A helical surface rich in leucine and methionine poses a problem of fit. Its nonpolar side chains offer plenty to bury, but one greasy patch is much like another, and a binder must also accommodate the polar groups scattered among them. The site considered here is such a surface, on a phasin family protein from an unclassified Paraburkholderia.

Target sequence: MSLDTIHESDSATGAAFACAVELIAAFEKTTALNLQALAAWLRGQHTVMDAMLSASSLAEVIELESLHRQATTRKVYAYWRRVEEIAVETCIGLLVPIPEAFGTIPGIVGGGD

Starting minibinder, 84 residues: SSIFERAEVFRIKSGRGLFELARALARGDREGVRLFKSAMRVYLRDLAEFSRAVEAGDRRRARRAARRQERFLRRFERRIRRRN

Predicted starting complex, target first:
């Protein structure tokens, strides 16, 4: 096994490790987001059901359900906005250059015209 | 069953409970309104415990709250059947 082979294996291993770190971070952020969203949904459900205990007419029940739907819709938008943010953060993290792992990037070596 | 599956059961039961309350209100069934509101109070206790367990990451406690709610619903369904 040559020194060049060991050096390339270490560099590829370093890049793979960096990608794994980014994906693990994305998984952790997503898991935390999902638990937070679940907790918020459960609190909202409790709030609307508790308000229903005071309802004395069908009209009151319908109004409370409408308000609950509006609040839920806003939470759904906020959830997907956060999902998008996590995705962007992950993409940026995966695209961070690894110049020291592969030497310098002195410039783009293009095919001359 | 995951916590999300158990939360879905709470969602389904909430929707059915609200439908029956709305139905009782529309019919002027005062006994029905009182009965379903009484059931909602017990349900809310179990929902609050389930929610606290989810926030704490305590799956055992969440499972216990879900099982209590299931036992209550079976008893409540028998009570409703007797009235009809």
């Amino acid at each position: 096994m040559s020194l060049d082979t060991i050096h390339e294996s270490d560099s590829a291993t370093g890049a793979a490790f960096a990608c794994a770190v980014e994906l693990i971070a994305a998984f952790e952020k997503t898991t935390a987001l999902n638990l937070q969203a679940l907790a918020a949904w459960l609190r909202g459900q409790h709030t609307v059901m508790d308000a229903m205990l005071s309802a004395s007419s069908l009209a009151e029940v319908i109004e409370l359900e409408s308000l609950h739907r509006q609040a839920t819709t806003r939470k759904v938008y906020a959830y997907w906005r956060r999902v998008e943010e996590i995705a962007v953060e992950t993409c940026i993290g995966l695209l961070v250059p690894i110049p020291e792992a592969f030497g310098t990037i002195p410039g783009i070596v293009g095919g001359g015209d | 069953s995951s916590i999300f599956e158990r939360a879905e059961v709470f969602r389904i039961k909430s929707g059915r409970g609200l439908f029956e309350l709305a139905r009782a209100l529309a019919r002027g069934d005062r006994e029905g309104v009182r009965l379903f509101k009484s059931a909602m109070r017990v349900y809310l206790r179990d929902l609050a415990e389930f929610s606290r367990a989810v926030e704490a990451g305590d799956r055992r406690r969440a499972r216990r709250a879900a099982r209590r709610q299931e036992r209550f619903l079976r008893r409540f369904e028998r009570r409703i059947r007797r009235r009809n």

The binder lays its first two helices along the target, roughly from target N34 to L58, while its third helix makes no lasting contact. Each variant is made from the best design so far, the incumbent, and compared with it. All structures and binding effects described here are computed, not measured.

## Variant 1: L18R

L18R: a far better binder, by prediction. Binder L18, on helix 1, rests against target M49 and M52. Arginine keeps those contacts, extends to V48, hydrogen-bonds to Q45 and forms a salt bridge with E65. It probably suits this spot because its hydrocarbon stem can cover the methionines while its charged tip reaches their polar neighbours. This variant becomes the incumbent.

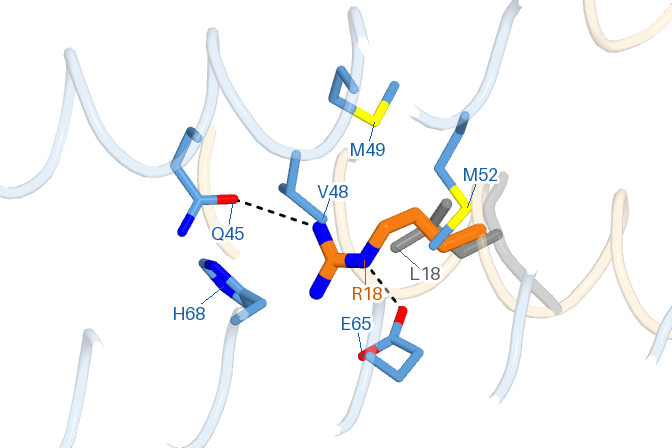
L18R, with the old side chain in gray, the new one in orange, and target Q45, V48, M49, M52, E65 and H68 in blue. Only one of the repeated predictions is pictured each time, with dashes for its possible hydrogen bonds; some don't hold up in repeat predictions, and the text doesn't count them.

## Variant 2: R18Q

Given R18Q, the variant is expected to fall far short of the incumbent in binding the target. Glutamine still touches target M49 and M52 but loses V48, Q45 and the salt bridge to E65. Polarity alone apparently cannot replace arginine's reach and charge, and R18 stays.

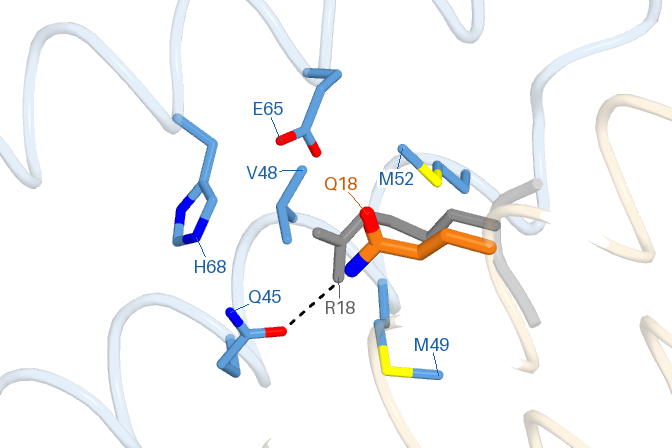
R18Q beside target Q45, V48, M49, M52 and E65.

## Variant 3: S14L and L25V

With S14L and L25V, predicted binding goes down sharply. In the incumbent, binder S14 hydrogen-bonds to target Q45, and binder L25 covers target S56, S57, L58 and V61. The variant cannot be placed reliably, so its contacts are unknown. Losing the hydroxyl at 14 or shortening the side chain at 25 could each be responsible; neither mutation is kept.

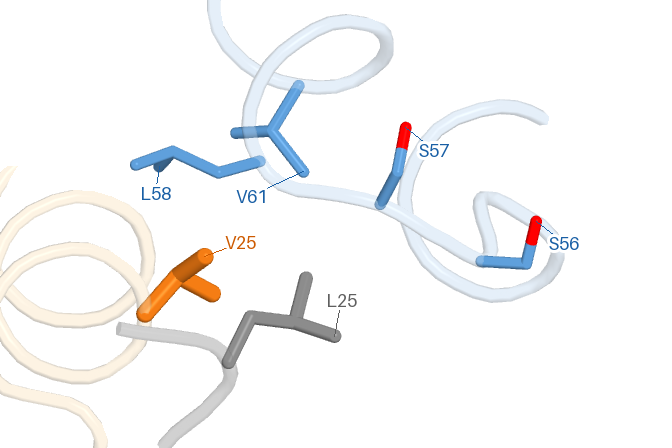
L25V with target S56, S57, L58 and V61.

## Variant 4: R18Q and A48H

Here is the prediction for R18Q with A48H: binding is far down. Binder Q18 again gives up target Q45, V48 and E65, while binder position 48 only grazes target H46 as either alanine or histidine. R18Q alone produces a large loss, and the histidine evidently fails to rescue it. The incumbent stands.

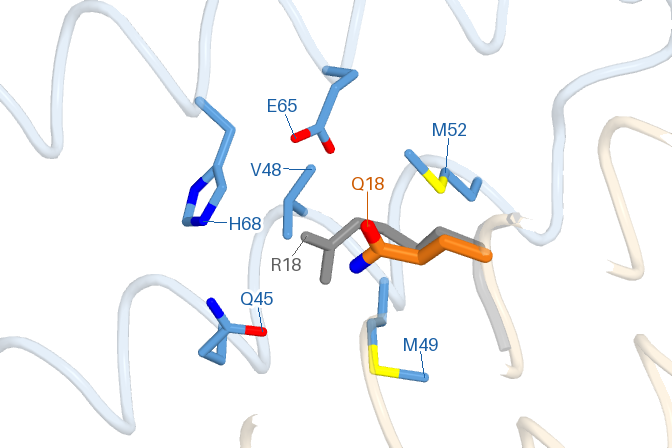
R18Q in the double mutant, near target Q45, M49, M52 and E65.

## Variant 5: I3F and E70R

Following I3F and E70R, the target is predicted to be bound better than by the incumbent. Binder I3 brushes target L38, and the larger phenylalanine brushes L35 as well. Binder F10 gains contact with target W41, while binder S14 loses target M49. Position 70, on binder helix 3, has no persistent partner before or after. Extra nonpolar coverage may help, but its effect cannot be separated from that of the charge reversal. Both mutations are carried forward.

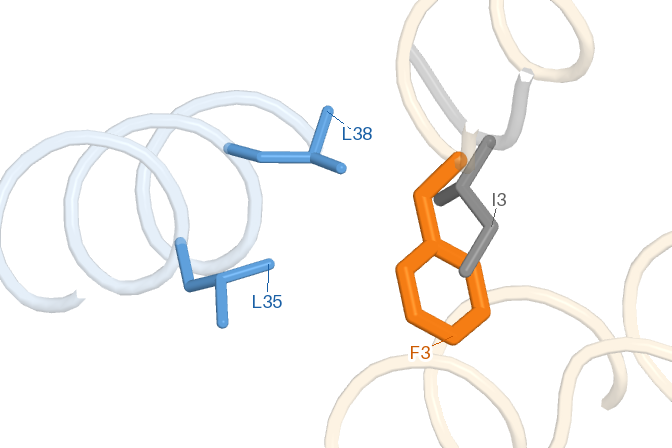
I3F beside target L35 and L38.

## Variant 6: G15Q and R59E

G15Q with R59E: no appreciable change in predicted binding. Neither binder position engages the target steadily in either design, which probably explains why an added amide and a reversed charge are tolerated. The incumbent is retained.

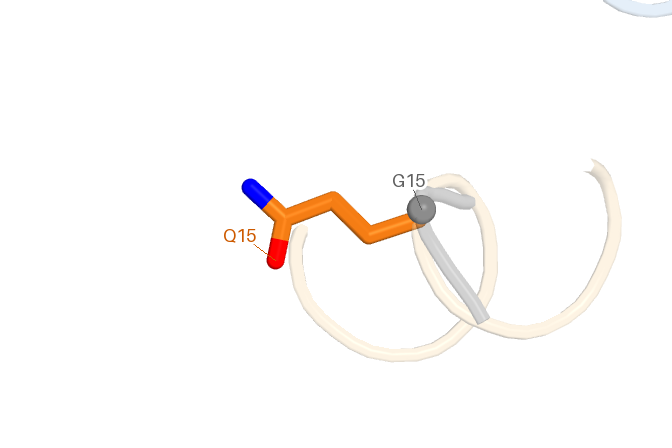
G15Q, with no target residue near enough to draw.

## Variant 7: F3Y

Given F3Y, the variant is expected to bind far less well than the incumbent. The light contacts of binder F3 with target L35 and L38 disappear, binder F4 loses target L35, and the binder shifts on the target. Tyrosine adds only a hydroxyl, so a plausible cause is the cost of placing that polar group beside leucines. F3 stays.

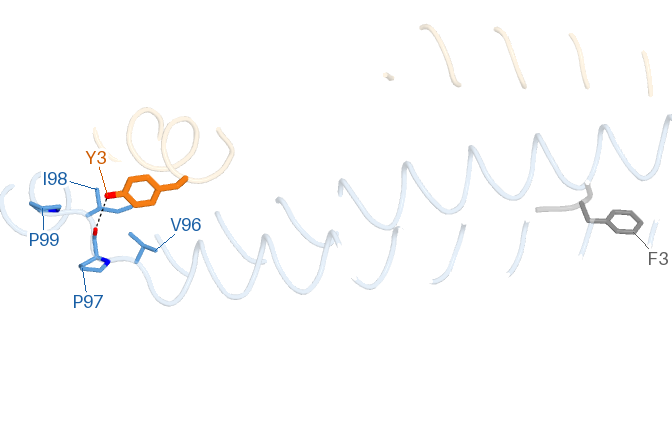
F3Y, with the old binder laid onto the new pose, near target V96, P97, I98 and P99.

## Variant 8: A65V

With A65V, computed binding stays about where it was. This position on binder helix 3 makes no sustained target contact as alanine or valine, so the added bulk seems to have nothing to act on. The mutation is not adopted.

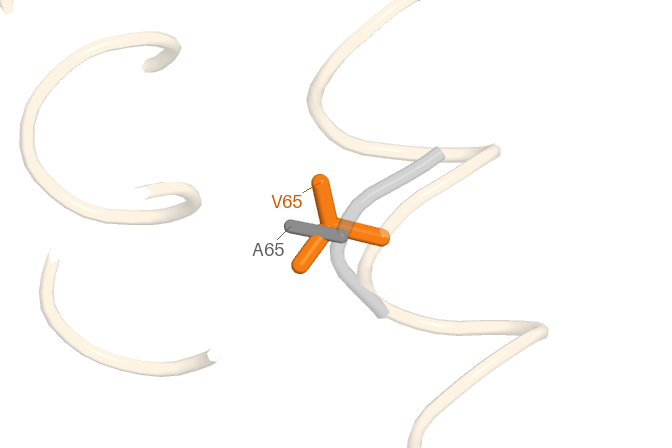
A65V, with no target residue within drawing range.

## Variant 9: L21V

The call for L21V is that predicted binding is down by a wide margin. Binder L21 lies against target M52 and V61; valine holds neither, and the binder takes a different pose. Valine is also nonpolar but is shorter and branches closer to the backbone, which suggests that reach and shape matter here. L21 is retained.

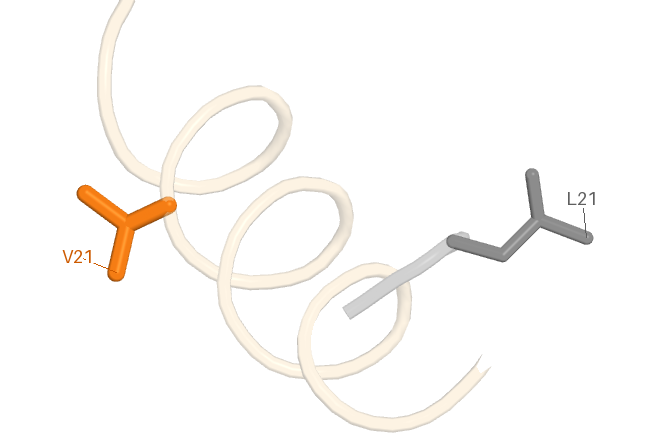
L21V, with the old binder laid onto the new pose and no target residue close enough to show.

## Variant 10: A39M and F72K

Following A39M and F72K, the target is expected to be bound worse than by the incumbent. Neither position has a steady target partner before or after, yet the interface rearranges: binder F4, F10 and M40 lose contacts while F3, A7 and S14 gain them. The contacts give no direct explanation, though disturbed packing within the binder is possible. Both mutations are dropped.

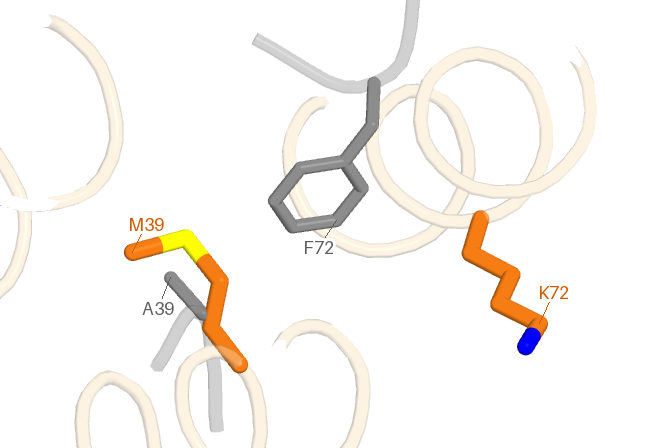
A39M and F72K, with no target residue near enough to appear.

## Variant 11: S14N and L21F

S14N with L21F: a far worse binder, as modelled. The mutations alter the serine that bonds to target Q45 and the leucine that meets target M52 and V61, and no dependable pose emerges. Both replacements are larger and may crowd the interface, but neither can be blamed alone. The incumbent stands.

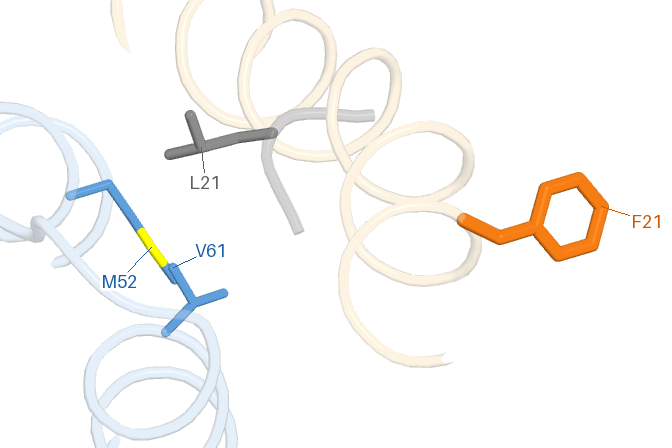
L21F, with the variant laid onto the earlier design's pose, beside target M52 and V61.

## Variant 12: F4M

Given F4M, the variant is expected to roughly equal the incumbent in binding. Binder F4 spans target N34, L35 and L38, whereas methionine touches only L38. A nonpolar contact with that leucine may be most of what this position needs. With no clear gain, F4 stays.

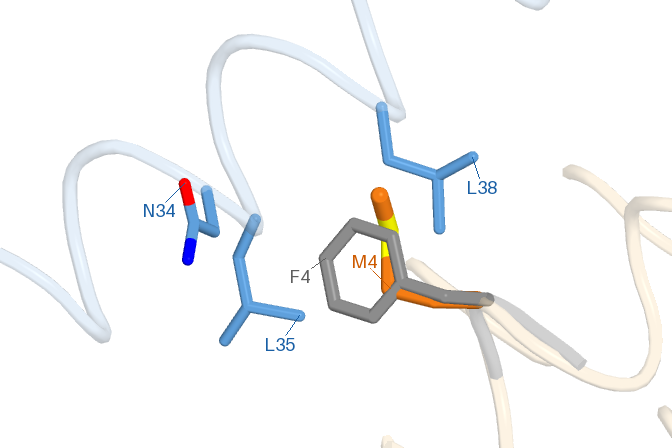
F4M beside target N34, L35 and L38.

## Variant 13: A7L and L44Q

With A7L and L44Q, modelled binding falls steeply. Binder L7 presses against target L38 and W41, which alanine only skims, but binder F4 loses its hold on the target. On helix 2, binder L44 covers target H46, M49, D50 and L53; glutamine keeps M49 and hydrogen-bonds to D50 and the H46 backbone, but loses L53. Displacement of F4, the cost of burying an amide, or both may outweigh the new bonds. Neither mutation is kept.

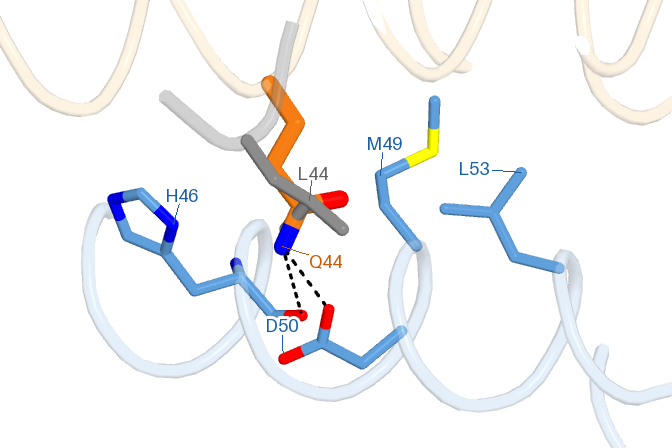
L44Q among target H46, M49, D50 and L53.

## Variant 14: F4Y and A7I

Here is the forecast for F4Y with A7I: binding is far down. Binder I7 settles against target L38 and W41, while binder Y4 keeps none of phenylalanine's contacts with target N34, L35 and L38. A larger residue at 7 again accompanies disengagement at 4, suggesting competition for space, although the tyrosine hydroxyl could also contribute. The incumbent is unchanged.

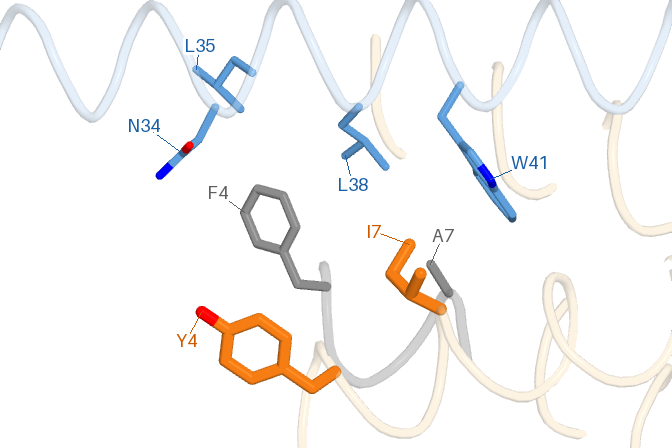
F4Y and A7I with target N34, L35, L38 and W41.

## Variant 15: G17L and Q69F

Following G17L and Q69F, the target is predicted to be bound better than by the incumbent. Binder G17 has no side chain to offer, whereas leucine reaches target M49. Binder R18 also comes to lie against target E65, and binder L47 against target L42. Binder position 69 stays out of the interface. Fuller burial of the methionine and a steadier helix are reasonable explanations, but G17L is not tested alone. Both mutations enter the incumbent.

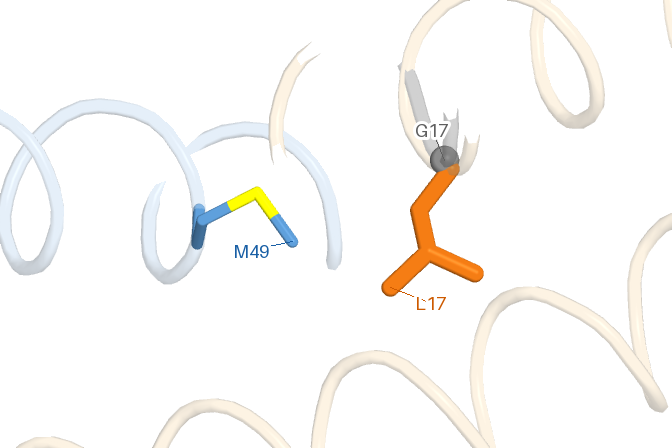
G17L beside target M49.

## Variant 16: S38A

S38A: essentially no change in computed binding. This residue on binder helix 2 has no regular target contact in either form, so its hydroxyl appears dispensable. The incumbent keeps S38.

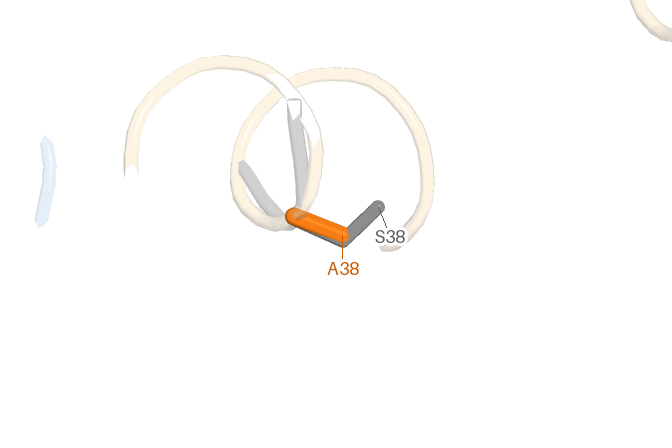
S38A, with no target residue close enough to draw.

## Variant 17: L25F and L44Y

Given L25F and L44Y, the variant is expected to bind about as well as the incumbent. Binder F25 keeps target S56 and S57 and adds L58 and V61. Binder Y44 retains target H46 but gives up M49, D50 and L53, and binder L17 loses target M49. A gain at one site may offset a loss at the other, or both effects may be small. Neither mutation is adopted.

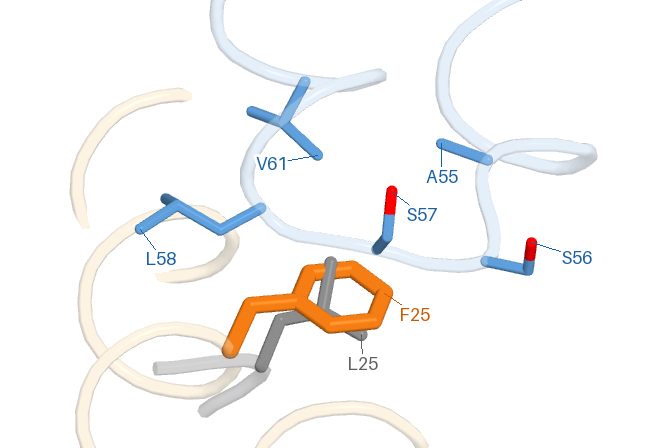
L25F with target A55, S56, S57, L58 and V61.

## Variant 18: F4W and Y43W

With F4W and Y43W, predicted binding goes down. Binder W4 holds target L38 but loses N34 and L35. Binder W43 extends from target M49 to Q45 and H46, while binder L47 loses target Q45 and binder V54 loses target L42. The bulky indoles may interfere with existing packing, though their separate effects are unknown. Both are discarded.

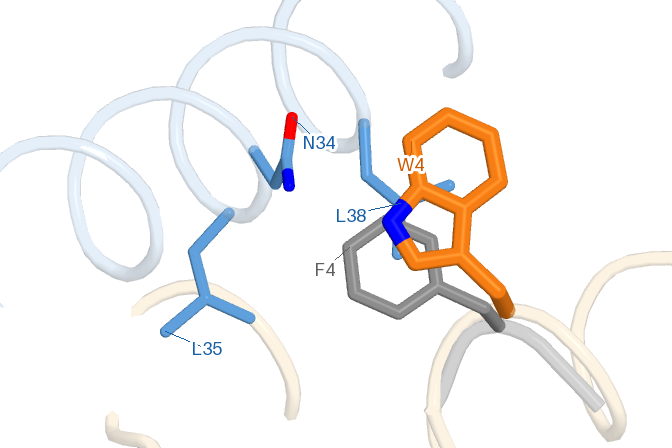
F4W beside target N34, L35 and L38.

## Variant 19: L47Y and F50Y

The call for L47Y with F50Y is that computed binding is down heavily. Binder Y47 keeps target L42 and H46 and hydrogen-bonds to the backbone of L42 and R43, but loses Q45. Binder Y50 meets target L42 as phenylalanine does. Farther off, binder R18 regains a hydrogen bond to target Q45 that the incumbent lacks, while binder R18, L25 and M40 each lose some packing. The new bonds probably fail to repay the cost of fitting hydroxyls around a leucine. Neither mutation is kept.

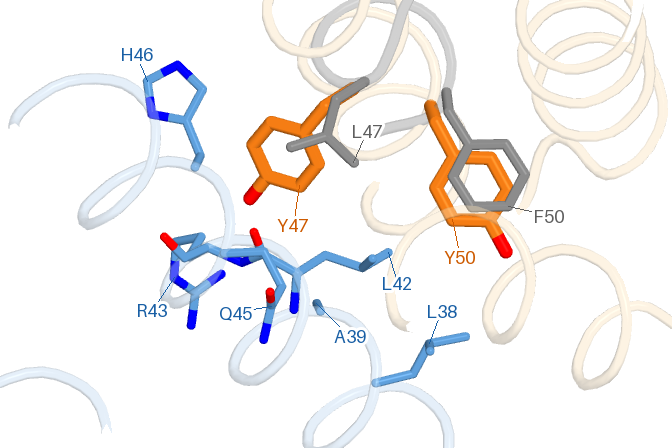
L47Y and F50Y with target L38, A39, L42, R43, Q45 and H46.

## The resulting design

The best design overall is variant 15, which carries I3F, G17L, L18R, Q69F and E70R. It is predicted to bind far better than the starting design, and its interface is modelled with confidence.

Final sequence: SSFFERAEVFRIKSGRLRFELARALARGDREGVRLFKSAMRVYLRDLAEFSRAVEAGDRRRARRAARRFRRFLRRFERRIRRRN

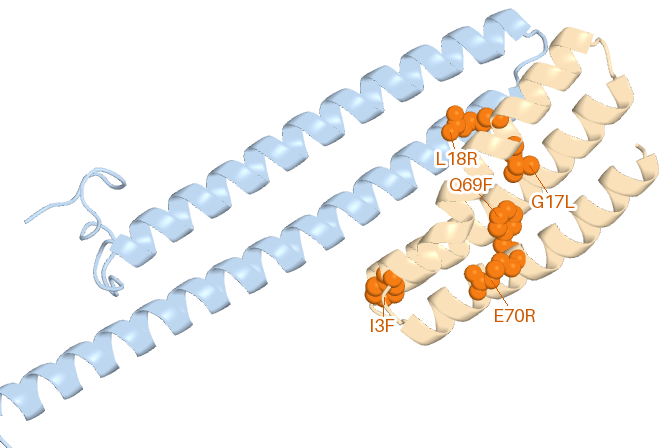
The whole final complex, with the target in pale blue, the binder in pale orange and the side chains that differ from the start as orange spheres.

The predictions favor a nonpolar binder face with a few well-placed polar groups. Binder L17, L21, M40, Y43 and L44 surround the patch formed by target M49, M52 and L53, while binder L47, F50 and V54 cover target L42. The clearest single preferences are for arginine at binder position 18, which crosses the methionines to pair with target E65, and for leucine over valine at 21. Binder S14 hydrogen-bonds to target Q45 and binder K37 to the target backbone, though neither is tested alone. Near target L35 and L38, the predictions favor phenylalanine at binder position 3 and accept phenylalanine or methionine at 4.

They disfavor shortening binder residues 18 and 21 or adding a hydroxyl at 3. On the weaker evidence of paired mutations, they also disfavor enlarging 7 or 14, placing glutamine at 44, and placing tyrosine at 4, 47 or 50. On this surface, new hydrogen bonds are not predicted to rescue a variant that gives up established nonpolar packing.